# Fitting an antibody to the sheet of a GNAT family protein

The surface we are looking at is a stretch of beta sheet, rich in tyrosines and aliphatic side chains, with a helix alongside that offers both charged and hydrophobic groups. It belongs to an acetyltransferase (GNAT) family protein from Bacillales, and the binder covering it is an antibody Fv.

Here is the target: MEIYFSPEIINPESQILNVVDQNQKAVGYLAIIFTEKKAYVYGHLEDEGVREDFKDLITPYLQGIAKSKTNLELYSYIATGGKN

And here is the starting design: VH: QVQLVQSGAEVKKPGASVKVSCKASGYTSTFSINEWVRQAPRQGLEWMGEISIIFGKARLNQKFKDRVTMTRDTSTSTVYMELSSLRSEDTAVYYCARFEIPSRGYYWGQGTLVTVSS VL: DIVMTQTPLSLSVTPGQPASISCRSSQSLDDDFFPSGFYWYLHKPGQPPQLLIYEISNRASGVPDRFSGSGSGTDFTLKISRVEAEDVGVYYCMQLLYYPHTFGGGTKVEIK

Here is the predicted structure of the unmutated complex.
Amino acid sequence: MEIYFSPEIINPESQILNVVDQNQKAVGYLAIIFTEKKAYVYGHLEDEGVREDFKDLITPYLQGIAKSKTNLELYSYIATGGKN
Amino acid sequence: QVQLVQSGAEVKKPGASVKVSCKASGYTSTFSINEWVRQAPRQGLEWMGEISIIFGKARLNQKFKDRVTMTRDTSTSTVYMELSSLRSEDTAVYYCARFEIPSRGYYWGQGTLVTVSS
Amino acid sequence: DIVMTQTPLSLSVTPGQPASISCRSSQSLDDDFFPSGFYWYLHKPGQPPQLLIYEISNRASGVPDRFSGSGSGTDFTLKISRVEAEDVGVYYCMQLLYYPHTFGGGTKVEIK
């Protein structure tokens, strides 16, 4: 499954992102809140398959943010909808 | 400081519906999740579902998904839980709760007693 | 659904004595994206539930330091180093990692 971010809100202190598949179907969402030295990531992923692919999506995204912010400590609170 | 105020107690007959409101006042964040939890007499806490305020998306406990609807009205800072096709075992105190980020504040409403009796 | 099993179901404690409450999940709650999706709540008589411990081991605002939480994997523990009269109520564990979110069955704490 290929997944992508689809931004709703982007500003310096916070971001609201949809997680979508190749057909633009929502398979999750994130809210990211930045403080001086911390990033708090809240969200939901539709299932474990999306969760497995998510690492490859979020890692380069946070690396891009790290270029503009030093020593950012990440706190993550991403729940998964249970598959049946 | 956020306060959650719920609508008043309700008495319903089997087969009816009930809609409970939960209004937030004080400082509120657009990055928040509202949850509904109930407790039947002499029973534990039961998670019914939640709604994300920003996305307007609900996640419902499958036990209730055909009978429960969760909605929000951002203009009044109010969320709603509607439970249909009521039965006697739905007699419970219904709580709303709200989790906010980045503060990680966690707030509970006062509870709403719903009594289903024939 | 993740089943959360609490033991004991009830405790009758002499004031000043310690208490320990165990919560076991039906599958591991270790996770890369929500490593601390485990919470404790206290439901005191006549009050709504209140958050006691968030993220396994952190006390919520206003919670005395006699309360501590620990655990990982499937096994989690709440300890009260010295039980006081105000600690009476039902304690619930909760997991937030998977939907539906689920509570333990509760542990009633009473003063002997």

Every structure is computed, and every effect comes from comparing predicted interfaces; nothing is measured.

I label binder residues HC for heavy chain and LC for light chain, so unlabelled residues are the target's. Numbering is sequential along each chain, with no antibody scheme. Each round mutates the parent, meaning the best design so far.

## Round 1: HC P102M

We begin in the third heavy loop, where HC P102 rests against I33 and Y40. Predicted affinity for the methionine variant goes up, and it becomes the parent.

Methionine keeps both contacts and adds a backbone hydrogen bond to Y40. Proline lacks an amide hydrogen and restricts the backbone, so removing it plausibly lets the loop make that bond.

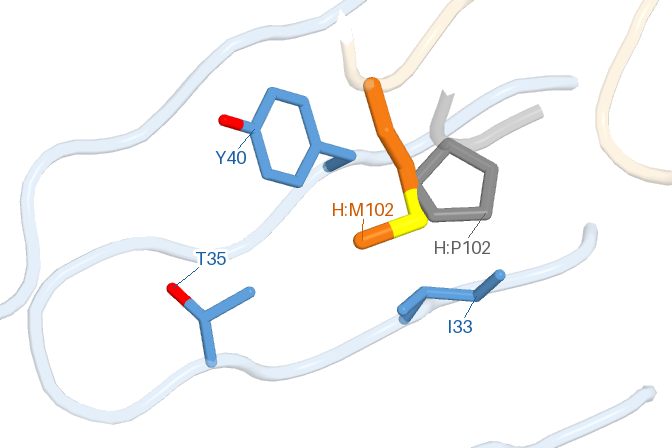
HC P102M beside I33, T35 and Y40, with the old side chain gray, the new one orange and target residues blue. Dashes in these pictures mark polar contacts in a single prediction; the discussion ignores those that don't recur across predictions.

## Round 2: LC F34T+E55L+L97V

LC F34 touches F54, S76 and I78, LC E55 hydrogen-bonds to Y77, and LC L97 meets R51 while pairing backbones with T80. So here's the deal with this variant: it is predicted to bind worse, and we keep the parent.

The binder shifts, threonine and valine only graze the target, and leucine finds no lasting partner. Losing an aromatic ring and a hydrogen bond probably hurts, but we cannot divide the blame.

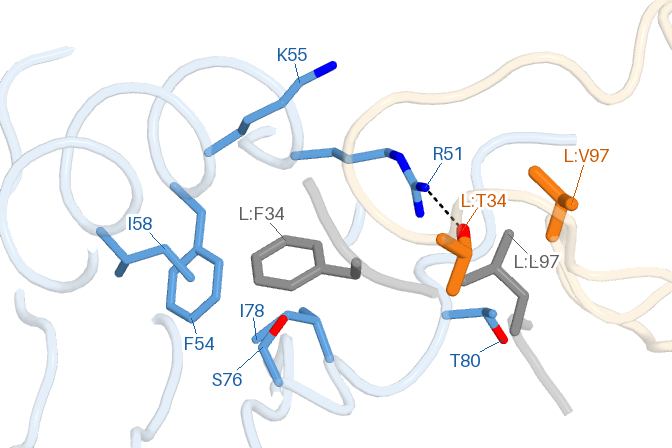
LC F34T+L97V with R51, F54, S76, I78 and T80.

## Round 3: LC P35I+L97T

LC P35 lies against S76, and LC L97 contacts R51 and T80. It seems from the prediction that this variant binds more strongly than the parent, so both mutations go forward.

LC I35 pairs its backbone with S76 and leans on Y77, while LC T97 makes no consistent contact here. Freeing another backbone amide is an attractive explanation, although this round does not separate the two mutations.

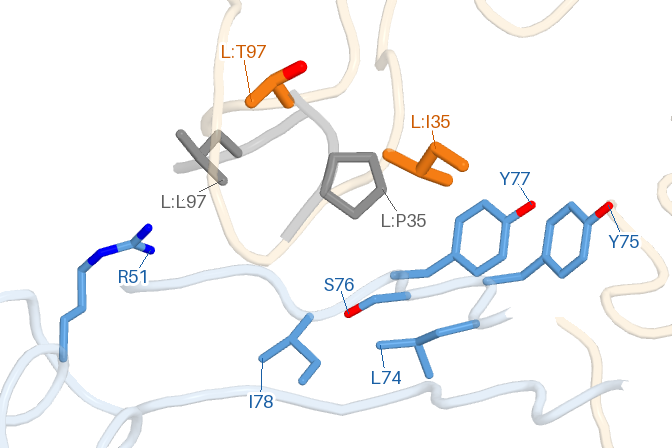
LC P35I+L97T with R51 and the stretch from L74 to I78.

## Round 4: HC F31Y+I54L + LC I35V

HC F31 nestles among A31, I33, Y40 and Y42, HC I54 touches Y42, and LC I35 engages S76 and Y77. Predicted affinity for this variant goes down, and the parent stays.

The pose moves, and neither new heavy-chain residue holds onto the target, though LC V35 retains the backbone bond. Perhaps tyrosine's hydroxyl fits poorly where phenylalanine sat, but either other mutation could contribute.

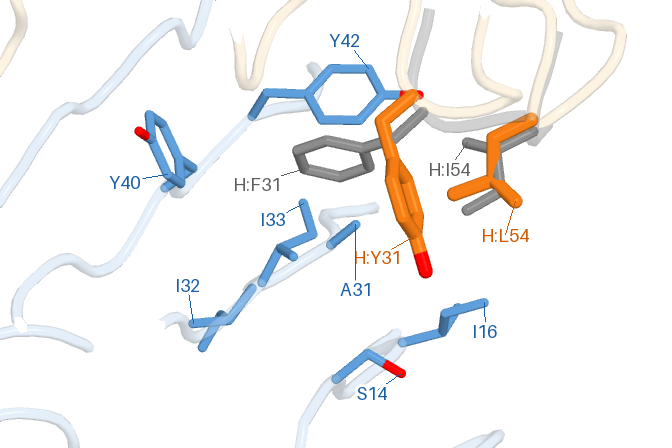
HC F31Y+I54L with I16, A31, I33, Y40 and Y42.

## Round 5: HC I54P+F55L

In the second heavy loop, HC I54 meets Y42, and HC F55 spreads across I16, Y29, L30, A31 and Y42. Here's the deal: modelled binding is far worse, so we drop the pair.

No reliable arrangement of the complex emerges. Proline could distort the loop, and leucine could cover less of the sheet, but both ideas are conjecture.

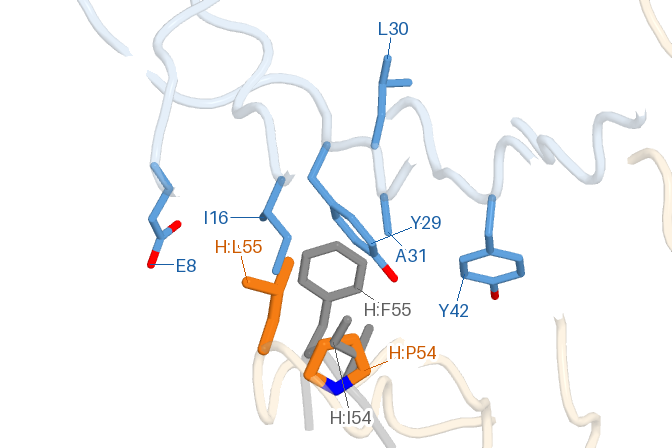
HC I54P+F55L with I16, Y29, L30, A31 and Y42.

## Round 6: HC A58F

HC A58 just brushes K83 and N84, at the end of the target chain. It seems that the phenylalanine variant binds about as strongly as the parent in the prediction, and alanine stays.

The ring does settle against N84. Contact with a polar, possibly mobile chain end may simply be worth little.

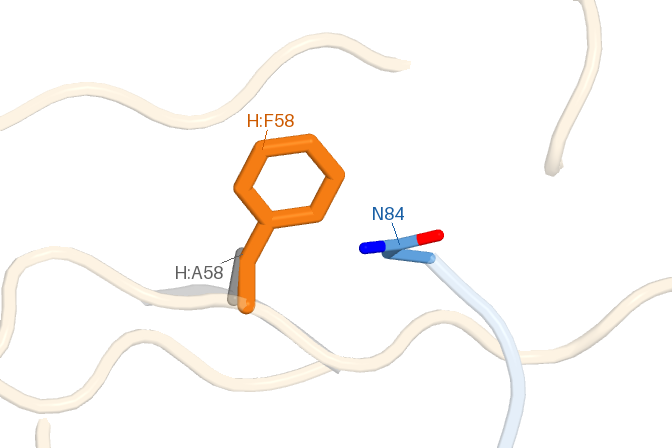
HC A58F beside N84.

## Round 7: HC K57M + LC D31K+I35S

HC K57 lies on Y29, LC D31 forms a salt bridge with R51, and LC I35 engages S76 and Y77. Predicted affinity falls sharply, and the parent stands.

The binder cannot be placed with confidence. Putting lysine opposite R51 would turn attraction into repulsion, which makes it a reasonable suspect, though none of these mutations is tested alone.

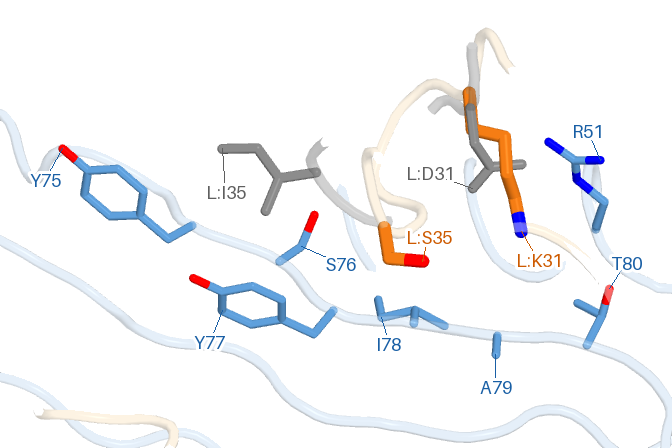
LC D31K+I35S with R51 and the stretch from Y75 to T80.

## Round 8: LC F33I+L96R

LC F33 contacts R51, F54, K55 and I78, with backbone bonds to S76 and I78. LC L96 has no regular partner. The deal with this variant is that predicted binding is about the same, so the parent remains.

Isoleucine keeps only K55, and arginine skims A79. Elsewhere, LC D31 gains a salt bridge to K55 and HC R104 a hydrogen bond to Y77, while the second heavy loop loses contacts. Gains and losses may cancel.

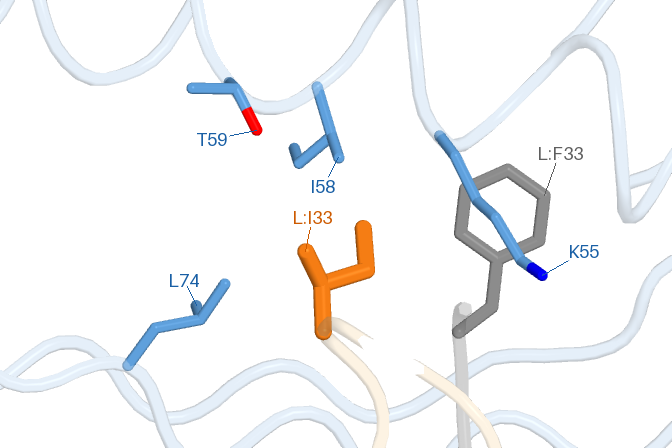
LC F33I near K55, I58, T59 and L74, with the old binder laid onto the new pose.

## Round 9: HC F99L

HC F99, in the third heavy loop, sits against Y77. It seems that the leucine variant, as modelled, binds far less strongly than the parent, and we discard it.

Leucine still touches Y77, so the local contact does not explain the drop. The ring may support the surrounding loops, since the hydrogen bond from HC R104 to Y75 disappears, along with contacts to Y42 and G82.

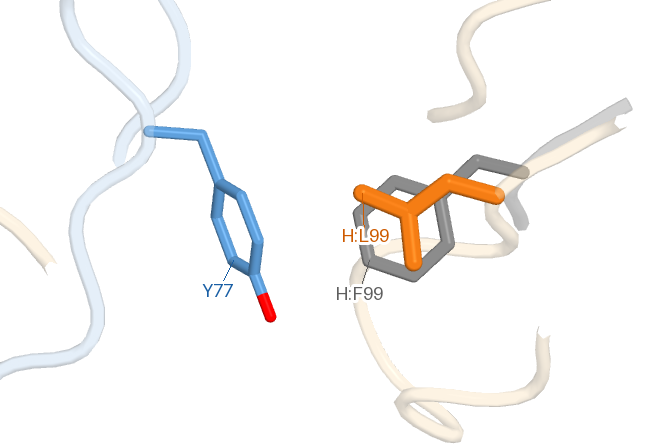
HC F99L beside Y77.

## Round 10: HC F55L + LC I35P

HC F55 covers the patch around I16 and Y29, while LC I35 pairs with S76 and touches Y77. Predicted affinity goes down steeply, and neither mutation is kept.

There is no trustworthy pose to inspect. Both variants carrying HC F55L fare this way, suggesting that the ring matters, but each also introduces a proline.

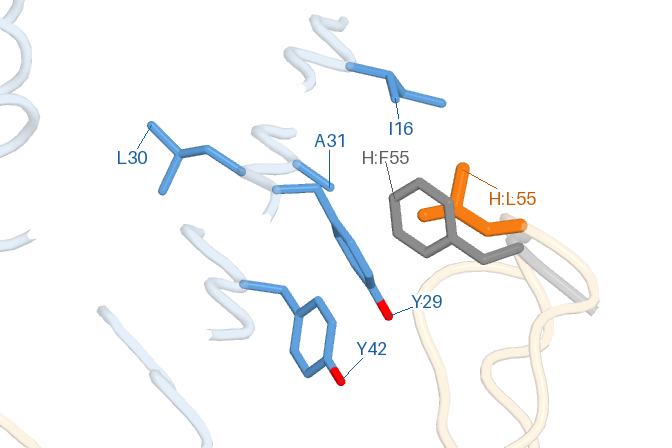
HC F55L with I16, Y29, L30, A31 and Y42.

## Round 11: LC F33I+G37L+L96R

LC F33 spans the helix and the strand at I78, whereas LC G37 and LC L96 make no persistent contact. So here's the deal: this variant is predicted to bind better, and it becomes the parent.

LC L37 reaches Y77, while the other two new residues make only glancing contact. Round 8 tests those two on the same parent with little net effect, so LC G37L makes the difference in this combination, probably by adding hydrophobic surface against the tyrosine ring.

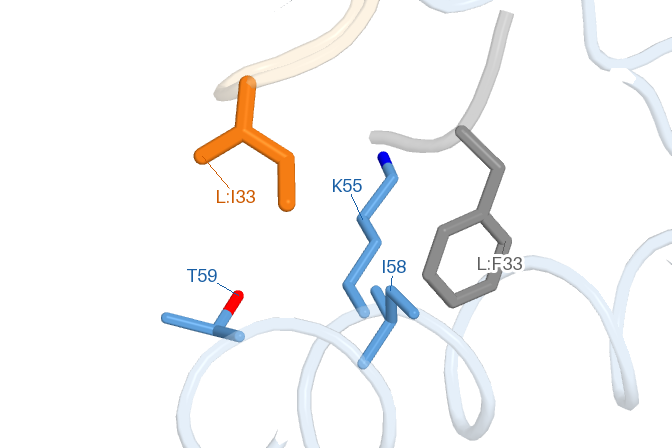
LC F33I near K55, I58 and T59, with the old binder superimposed on the new pose.

## Round 12: LC I35P

LC I35 now lies along Y75, S76 and Y77, with a backbone bond to S76. The proline variant seems, by prediction, to bind less strongly than the parent, so isoleucine stays.

Proline hardly reaches S76 and the bond is gone, as we would expect without an amide hydrogen. HC I101 also loses Y40 and Y77. This single reversal supports our reading of round 3.

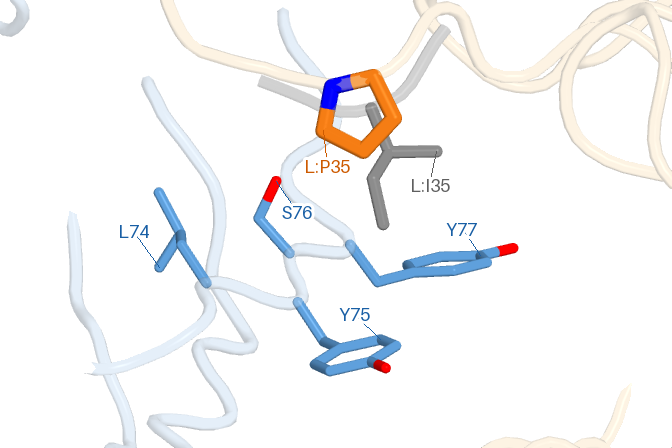
LC I35P with L74, Y75, S76 and Y77.

## Round 13: HC N34T+I54L

HC N34 has no stable contact with the target, and HC I54 now only grazes I16 and A31. Predicted affinity stays about the same, and we keep the parent.

Threonine remains unengaged and leucine just brushes A31. Both positions appear peripheral enough here to accept modest changes.

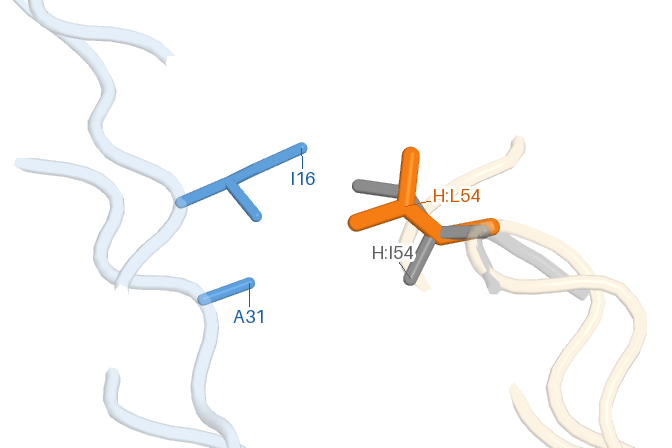
HC I54L beside I16 and A31.

## Round 14: HC I33F + LC F34Y

HC I33 touches Y42, and LC F34 sits between helix and strand, against F54, K55, I58, S76 and I78. The deal this time is worse computed binding, so the parent holds.

HC F33 still meets Y42. LC Y34 loses I58, and its neighbour LC I35 loses the backbone bond to S76. The added hydroxyl may nudge the light loop out of place, though the heavy-chain mutation could share the blame.

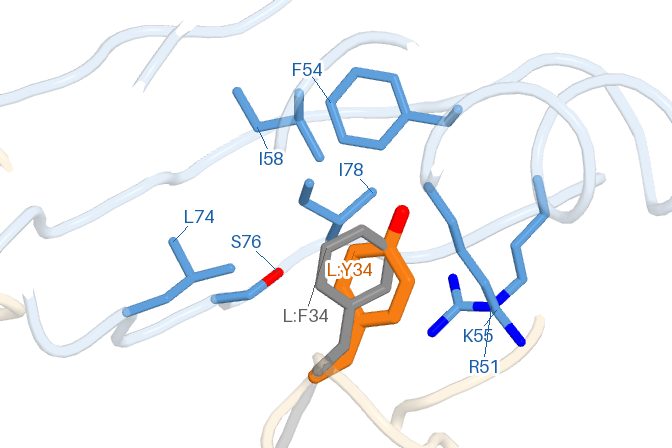
LC F34Y with F54, K55, I58, S76 and I78.

## Round 15: HC F31R

HC F31 occupies the patch formed by A31, I33, Y40 and Y42. It seems that the arginine variant binds far less strongly in the prediction, and we leave it behind.

Arginine instead forms a salt bridge with E8 and a hydrogen bond to N18. The binder shifts, and HC I33 and HC S52 both lose Y42. New polar bonds apparently cannot replace a well-seated hydrophobic ring.

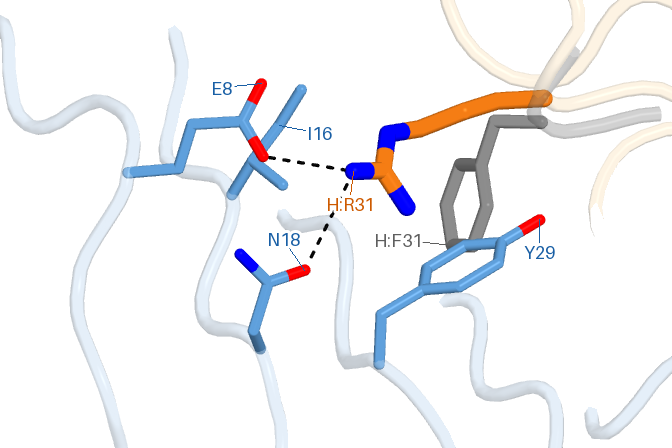
HC F31R with E8, I16, N18 and Y29, the old binder overlaid on the new pose.

## Round 16: HC F99L + LC I35P

Both original residues touch Y77, and LC I35 also holds Y75 and S76. Predicted affinity for this variant goes down, and the parent is retained.

Leucine keeps Y77, proline loses the S76 bond, and the third heavy loop loosens from Y40. This resembles round 12, so proline may explain much of it. The drop is milder than for HC F99L alone in round 9, perhaps because the parent differs.

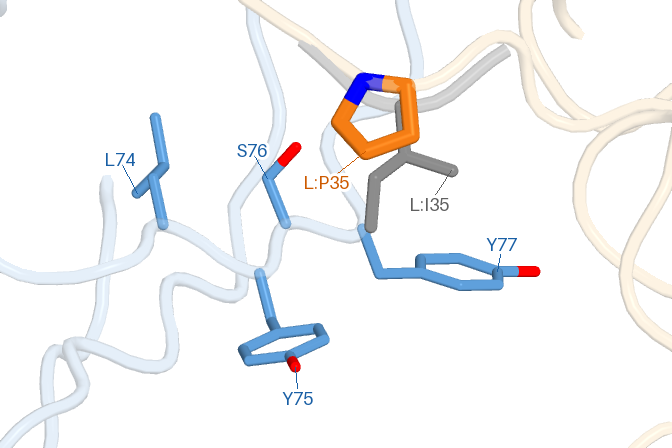
LC I35P alongside L74, Y75, S76 and Y77.

## What this target wants

The best design comes from round 11 and is predicted to bind far better than the start. It carries HC P102M and LC F33I+P35I+G37L+L96R+L97T.

Here is its sequence: VH: QVQLVQSGAEVKKPGASVKVSCKASGYTSTFSINEWVRQAPRQGLEWMGEISIIFGKARLNQKFKDRVTMTRDTSTSTVYMELSSLRSEDTAVYYCARFEIMSRGYYWGQGTLVTVSS VL: DIVMTQTPLSLSVTPGQPASISCRSSQSLDDDIFISLFYWYLHKPGQPPQLLIYEISNRASGVPDRFSGSGSGTDFTLKISRVEAEDVGVYYCMQRTYYPHTFGGGTKVEIK

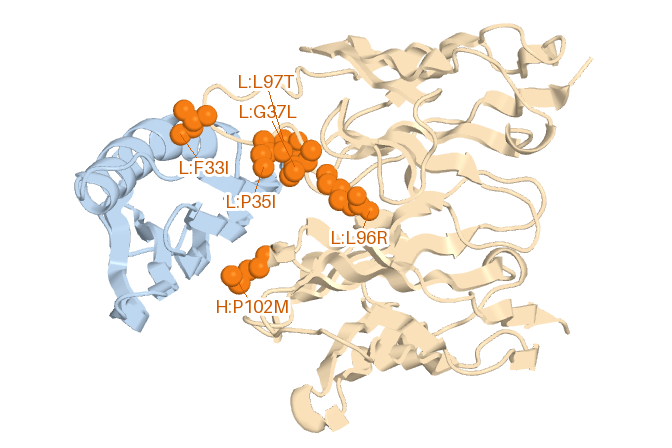
The final complex, with the target pale blue, the binder pale orange and side chains that differ from the start as orange spheres.

The predictions favor phenylalanines on the hydrophobic patches: HC F31 by Y40 and Y42, HC F55 over I16 and Y29, and LC F34 between helix and strand. Of these, only HC F31 is tested alone. Around Y77 they favor the ring of HC F99 together with aliphatic side chains at HC I101, LC I35 and LC L37.

They also favor backbones free to hydrogen-bond, at HC M102 with Y40 and at LC I35 with S76. Polar partners complete the modelled interface: acidic LC D31 faces R51 and K55, LC E55 and HC R104 bond to Y77, HC R59 to H44, and LC Y98 to E48, while LC T97 and LC Y99 pair backbones with T80.

To follow these predictions, avoid proline at HC 102 and LC 35, arginine at HC 31, and leucine at HC 99. On less direct evidence, be wary of shrinking or hydroxylating the anchoring phenylalanines, and of reversing the charge at LC 31.